# Nanobody substitutions against an Alteromonadales methyltransferase

A phenylalanine ends the chain of the target, the methylated-DNA--protein-cysteine methyltransferase from Alteromonadales. This aromatic residue, the leucine- and isoleucine-rich helix shortly before it, and several residues nearer the N-terminus form the site considered here. All structures and binding effects below come from computation, and only experiments could confirm them.

Target sequence: MNKNEKIQYIARLIPSGKVATYGQVADLAGFPNGARMVGRALAAAPEGSQIPWHRIINSQGKISLPKDSNAYREQMERLRSEGVIITNGKIKMSEYCWHPDSATLILSIPF

Starting nanobody sequence: DVQLQASGGGSVQAGGSLRLSCVASQNVSDFLKTGWYRQVPGSQRERVALIMGGIIYYAGSVEGRFTISRDNAKNSIYLQMNNLKPEDSAVYYCRASSRDSYWGQGTQVTVSS

Folding the sequences together gives this model.
């Protein structure tokens, strides 16, 4: 797996109704301090790959896209359809941040 | 193709220590999961310790006694085994996996009481 493929694989593990930060996804993929790599990896995903990019937010619990963009609205709509409460672009991370048990996560991967 | 070379096994008395090494033919950072398994004859291969990114798994029977580590510069995965017990006697295999998985040839660990 290359860097993008590892990041894309980790992103697919985020459950519906939960969110992860760019830094969290980078760390799990093996790239500490690699938060910027996540954005590039999501942009490099093949069309129709159905990666849940909408579940990835910044470290402040906010959607990082411009508020007047179509992408911002799409991310907000997808998260809301999954039961995530968003107030003024902010998500209550104590409620919605993905905190997988390490053993459960590692053992859930079929290879 | 990917090759893994496991070494560091041997015979030791109970309470002793051994350090296993596994050298990969390519960057260990190319794998999503890496770690160690062991097998006693007549039993299934069992998980001992695994690394994925910043998280680590240990089997309950070895937690607190074994330490897994990875050195990307040396393309190597290590298992430090302390306070060894006779029930730790097995062939130890390193594994590296992404979409496919690769196994080392194994190294025998024998712990006498």
């Amino acid at each position: 797996m290359n860097k993008n493929e590892k990041i894309q694989y980790i992103a697919r593990l985020i459950p519906s109704g939960k969110v992860a930060t760019y830094g969290q996804v980078a760390d799990l993929a093996g790239f500490p301090n690699g938060a910027r790599m996540v954005g590039r990896a999501l942009a490099a995903a093949p069309e129709g790959s159905q990666i849940p990019w909408h579940r990835i937010i910044n470290s402040q619990g906010k959607i990082s896209l411009p508020k007047d963009s179509n992408a911002y609205r799409e991310q907000m709509e997808r998260l809301r359809s999954e039961g995530v409460i968003i107030t003024n672009g902010k998500i209550k991370m104590s409620e919605y941040c993905w905190h997988p048990d390490s053993a459960t996560l590692i053992l859930s991967i079929p290879f | 193709d990917v090759q893994l070379q496991a070494s560091g096994g041997g015979s030791v008395q109970a309470g002793g220590s051994l350090r296993l090494s596994c050298v990969a033919s390519q960057n260990v950072s190319d794998f999503l999961k890496t770690g160690w398994y062991r097998q006693v004859p007549g039993s299934q291969r069992e998980r001992v310790a695994l690394i994925m990114g910043g998280i680590i798994y240990y089997a309950g029977s070895v937690e607190g006694r074994f330490t897994i580590s990875r050195d990307n510069a040396k393309n190597s995965i290590y298992l430090q085994m302390n306070n060894l017990k006779p029930e730790d006697s097995a062939v130890y295999y390193c594994r590296a996996s992404s979409r496919d998985s690769y196994w080392g040839q194994g190294t025998q660990v024998t712990v006498s009481s």

Residues are numbered sequentially along each chain, not by an antibody scheme. Every substitution is in the nanobody, and each mutant is made from and compared with the reference, the best design so far, beginning with the starting sequence.

1. What does Gly53→Tyr do in CDR2, where the glycine only grazes the target's Asp27, Leu28 and Gly30? Result: A large predicted loss. The mutant has no reliably modelled binding position. Glycine may be needed because space is tight, or because the loop takes a shape that other residues adopt less easily.

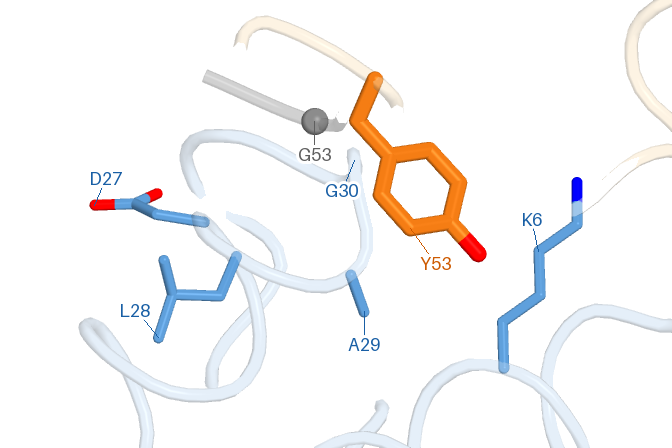
Gly53→Tyr near the target's Asp27, Leu28 and Gly30, with the old side chain gray, the new one orange and target residues blue. Each close-up shows one of several predicted models, with close polar atoms joined by dashes; the description keeps to bonds found in a majority of the models.

2. Ile55 of CDR2 rests against the target's Leu28, Ser102, Leu105 and Ile106. How does Ile55→Val fare? Result: The mutant is a much poorer predicted binder, and its placement on the target is uncertain. Valine keeps the branching but is a carbon shorter, so this largely hydrophobic patch probably needs the full reach of isoleucine.

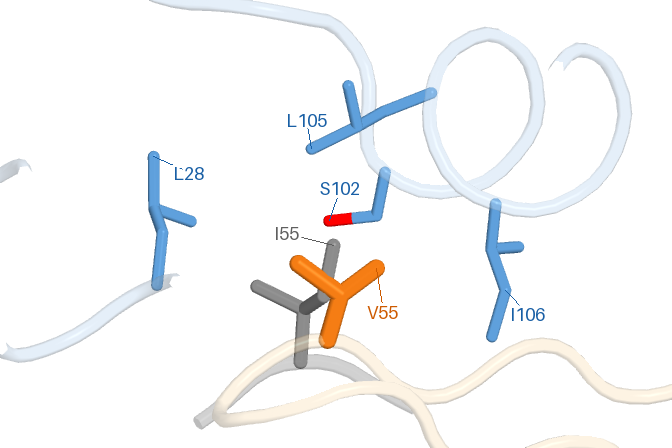
Ile55→Val with the target's Leu28, Ser102, Leu105 and Ile106.

3. What happens with Gly53→His, at the glycine lying lightly against the target's Asp27, Leu28 and Gly30? Result: The modelled interface deteriorates sharply, and no dependable arrangement emerges. Histidine is smaller and more polar than tyrosine, yet it fares similarly, which suggests a problem of bulk or backbone shape common to both.

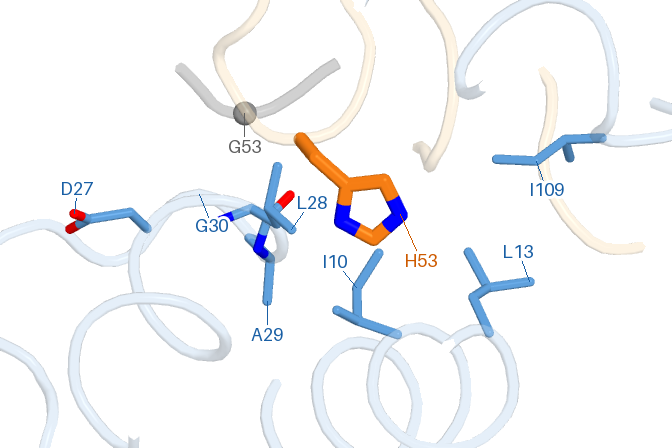
Gly53→His laid onto the reference's pose, near the target's Asp27, Leu28, Ala29 and Gly30.

4. Ser97 of CDR3 sits against the target's terminal Phe111. What follows from Ser97→Gln? Result: The predicted loss is large. The complex is too uncertain for new contacts to be read, but a longer polar side chain may not fit where serine meets the aromatic ring.

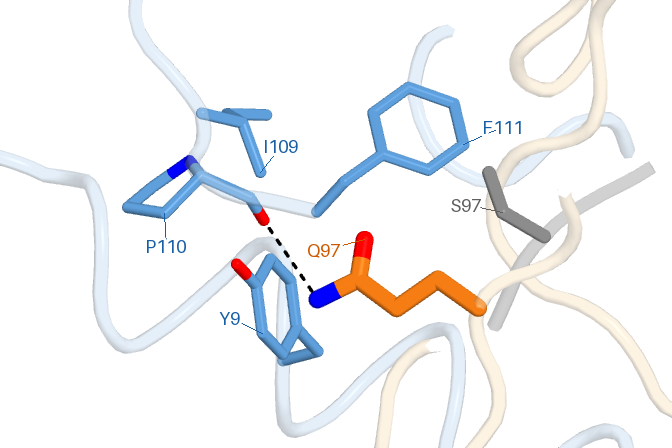
Ser97→Gln beside the target's Tyr9, Ile109, Pro110 and Phe111.

5. How does Tyr57→Met affect CDR2, where the tyrosine covers the target's Ala103, Ile106 and Leu107? Result: This is a far poorer predicted binder, with no trustworthy placement. Methionine is hydrophobic, but its flexible chain probably cannot replace the broad, rigid face that tyrosine lays along the helix.

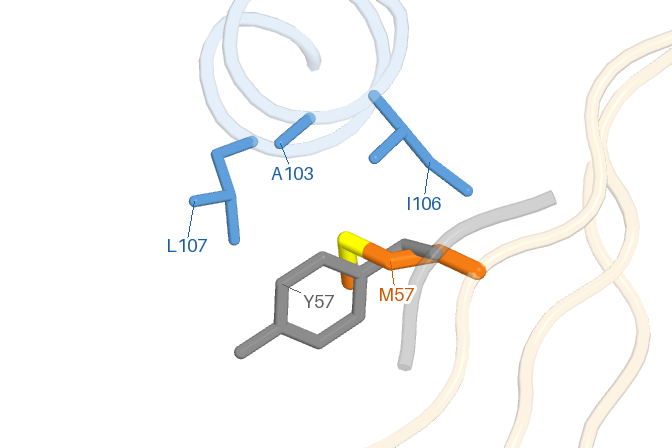
Tyr57→Met with the target's Ala103, Ile106 and Leu107.

6. Gly54 of CDR2 shares a backbone-to-backbone hydrogen bond with the target's Asp27. What does Gly54→Ser change? Result: The modelled interface improves, and the mutant becomes the reference. Serine keeps the hydrogen bond and also nestles against Asp27. A small polar side chain seems to add contact at this polar spot without disturbing the backbone pairing.

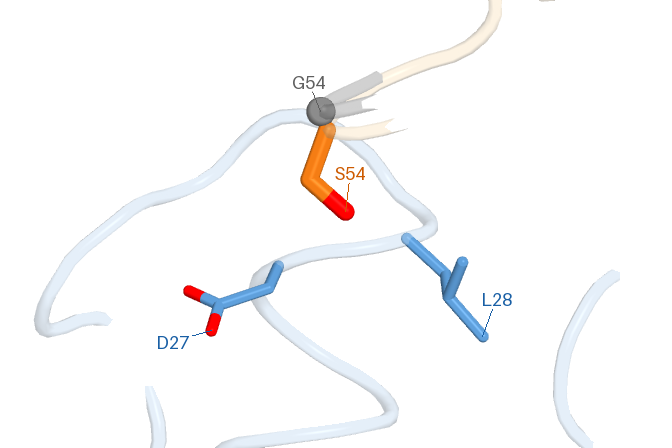
Gly54→Ser beside the target's Asp27 and Leu28.

7. With Ser54 in place, what comes of Ile55→Ala, at the residue touching the target's Leu28, Ser102, Leu105 and Ile106? Result: A large predicted loss. Alanine makes no lasting contact with the target. Together with the valine mutant, this suggests that position 55 needs enough hydrophobic volume to bridge Leu28 and the C-terminal helix.

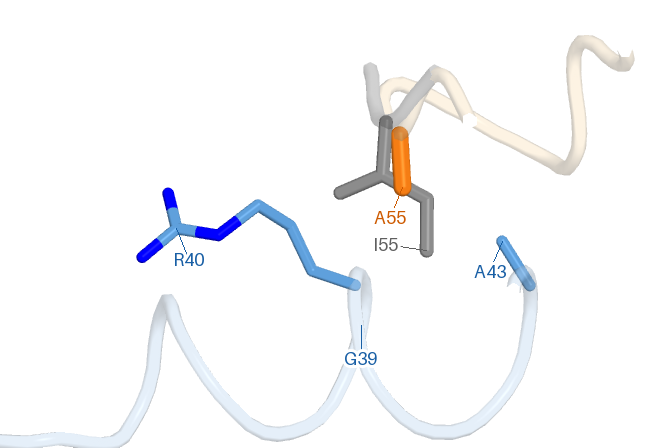
Ile55→Ala, with the reference laid onto the mutant's pose and the target's Gly39, Arg40 and Ala43 drawn.

8. Ser101 of CDR3 has no consistent contact with the target. What is the effect of Ser101→Met? Result: The mutant is a better predicted binder, so the reference now carries Gly54→Ser/Ser101→Met. Methionine reaches the target's Phe111. Its long, sulfur-containing side chain suits an aromatic ring and probably covers nonpolar surface beyond the reach of serine.

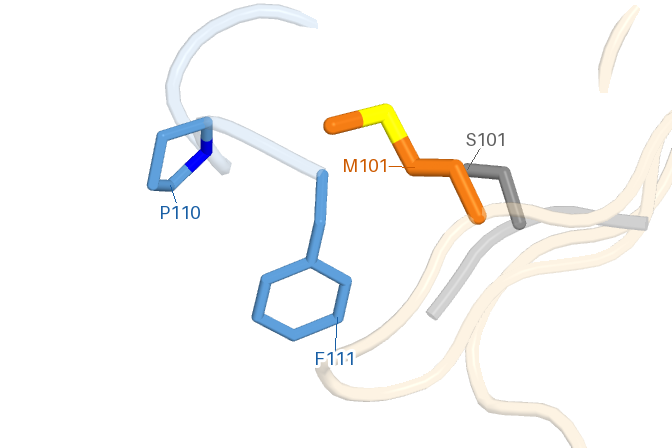
Ser101→Met with the target's Pro110 and Phe111.

9. What does Phe31→Ile do in CDR1, where the phenylalanine merely brushes the target's Lys6? Result: The modelled interface deteriorates. Isoleucine also only brushes Lys6, but contacts change elsewhere. The nanobody's Leu32 leaves the target's Ile109 and Phe111, and its Lys33 stops packing against Ile109, while its Lys33, Tyr37 and Leu50 now meet Phe111. Phe31 may therefore help to position its neighbours against the target's tail.

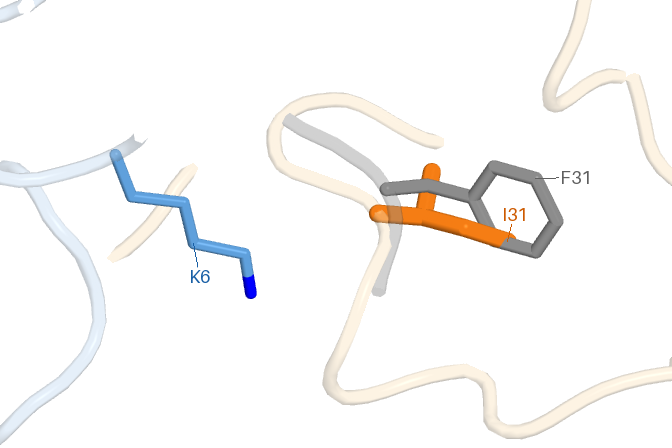
Phe31→Ile near the target's Lys6.

10. How does Phe31→Leu fare, placing a differently branched side chain where the ring skims the target's Lys6? Result: Another predicted loss. The backbone of Leu31 forms a hydrogen bond to Lys6, but contacts around the target's Ile109 and Phe111 rearrange just as they do with isoleucine. The new bond apparently does not make up for that change.

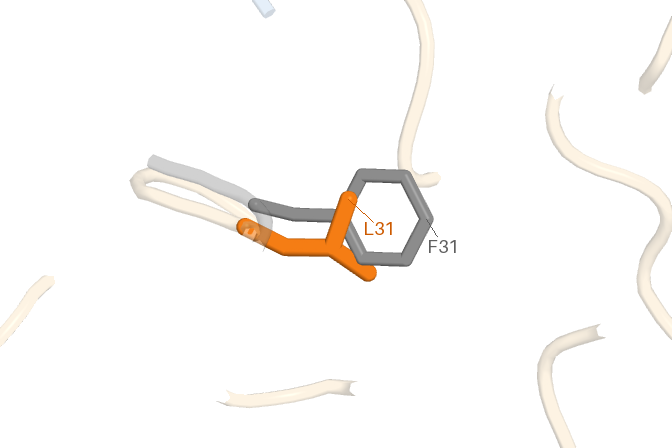
Phe31→Leu, with no target residue close enough to be drawn.

11. And Phe31→Trp, which sets a larger aromatic group at this marginal contact with the target's Lys6? Result: The modelled interface deteriorates greatly. Tryptophan hardly meets Lys6, and the same rearrangement around the target's tail appears. The contacts do not explain why this loss is larger, though the series suggests that CDR1 is fitted to the size and shape of phenylalanine.

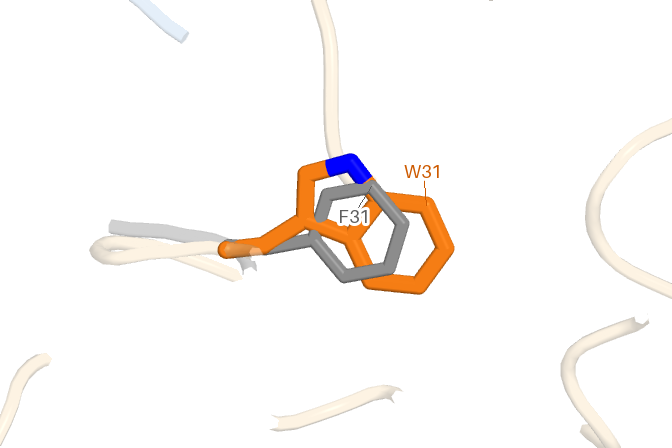
Phe31→Trp, with no target residue within drawing range.

12. In the current reference, Ser54 lies against the target's Asp27 and hydrogen-bonds to its backbone through both main chain and side chain. What does the reversal Ser54→Gly do? Result: It gives a poorer predicted binder. Only the main-chain bond remains at this position, and the nanobody's Met52 loses touch with the target's Ile10. This supports the inference that the serine side chain helps to seat CDR2.

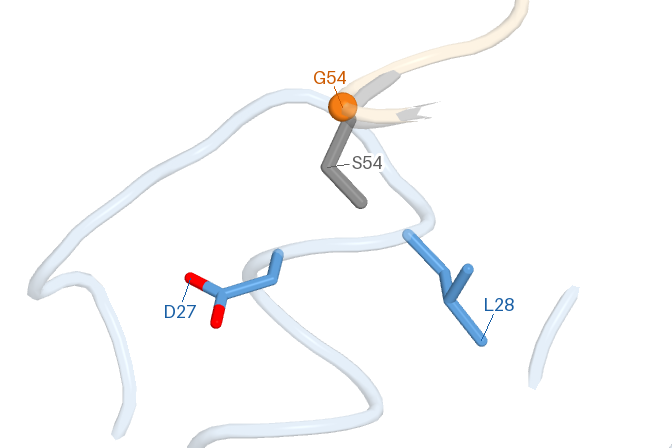
Ser54→Gly beside the target's Asp27 and Leu28.

13. What follows from Tyr57→Pro, at the ring spanning the target's Ala103, Ile106 and Leu107? Result: A large predicted loss. Proline touches only Ile106, and the nanobody shifts on the target. Its Ser54 loses the hydrogen bonds to Asp27, and its Met52 parts from Ile10. As with methionine, the missing aromatic face is a likely cause, and proline may also distort the backbone.

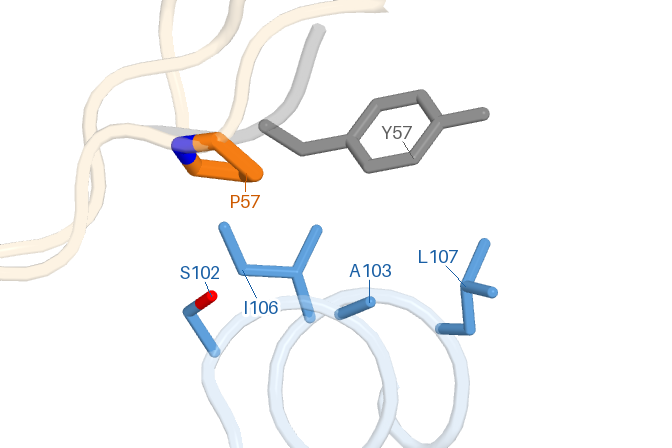
Tyr57→Pro with the target's Ser102, Ala103, Ile106 and Leu107.

14. What is the effect of Ser97→Ala, which removes the hydroxyl from a residue touching the target's Phe111? Result: The modelled interface deteriorates. Alanine still meets Phe111, and the nanobody's Arg99 recovers a salt bridge to the target's Glu5 seen in the starting design, but its Leu32 loses the target's Ile109. Given the glutamine mutant too, both small size and the hydroxyl may matter, although the contacts show no specific role for the hydroxyl.

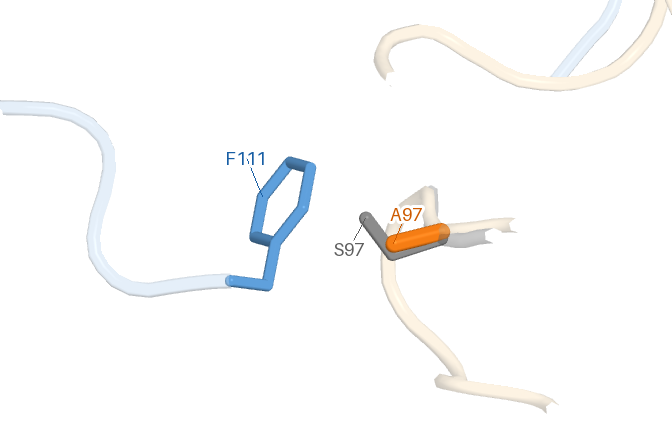
Ser97→Ala beside the target's Phe111.

15. Met52 of CDR2 lies among the target's Ile10, Leu105, Ile106 and Ile109. How does Met52→Val fare? Result: The mutant is a much poorer predicted binder. Valine keeps Ile106 and Ile109 but misses Ile10 and Leu105, and the nanobody's Tyr57 loses the target's Leu107. A short, branched side chain seems unable to fill this hydrophobic cluster.

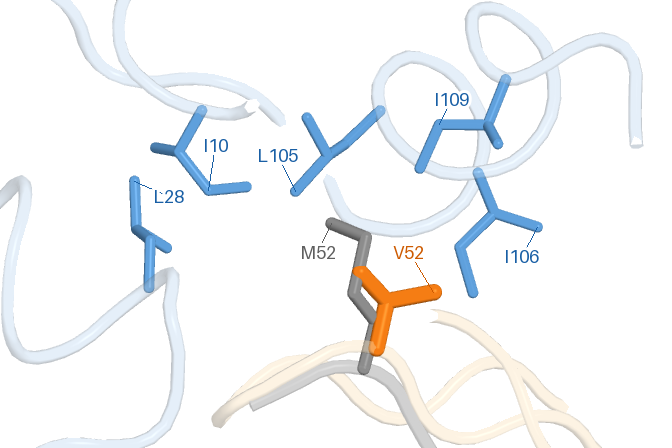
Met52→Val among the target's Ile10, Leu28, Leu105, Ile106 and Ile109.

16. What does Ser29→Asp do in CDR1, where the serine's backbone hydrogen-bonds to the target's Lys6? Result: Predicted binding is essentially unchanged, and the reference keeps Ser29. Aspartate makes the same backbone bond, and no salt bridge to the lysine appears. Because the contact runs through the main chain, the side chain probably matters little.

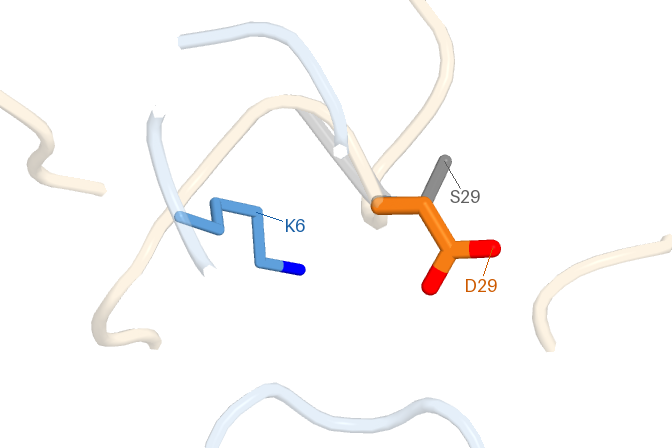
Ser29→Asp near the target's Lys6.

The best design overall carries Gly54→Ser/Ser101→Met. It is a far better predicted binder than the starting nanobody, and its interface is modelled with confidence.

Final sequence: DVQLQASGGGSVQAGGSLRLSCVASQNVSDFLKTGWYRQVPGSQRERVALIMGSIIYYAGSVEGRFTISRDNAKNSIYLQMNNLKPEDSAVYYCRASSRDMYWGQGTQVTVSS

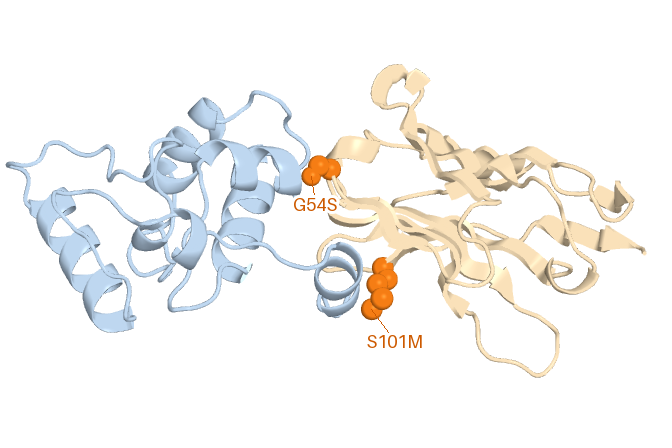
The whole final complex, with the target pale blue, the nanobody pale orange and the side chains of Gly54→Ser/Ser101→Met as orange spheres.

For this target, the predictions favor full hydrophobic coverage of the C-terminal helix and the adjoining Ile10 and Leu28. The nanobody's CDR2 supplies most of it, through a long methionine at 52, an isoleucine at 55 and a broad aromatic tyrosine at 57. Beside the target's Asp27, they favor glycine at nanobody position 53 and a small hydrogen-bonding serine at 54.

At the target's tail, the favored design surrounds Phe111 with the nanobody's Leu32, a small serine at 97 and a long nonpolar methionine at 101. Its Lys33, never substituted here, hydrogen-bonds to the backbone of the target's Ile106, Ile109 and Phe111. Phenylalanine is preferred at nanobody position 31 despite making little direct contact, while position 29 accepts serine or aspartate.

The predictions disfavor shortening the side chains at 52 or 55, removing the aromatic ring at 57, placing a ring at 53, exchanging Ser97 for glutamine or alanine, and replacing Phe31 with isoleucine, leucine or tryptophan. Both predicted gains come from adding a side-chain contact to a target residue that the nanobody already touches, while leaving the hydrophobic centre of the interface intact.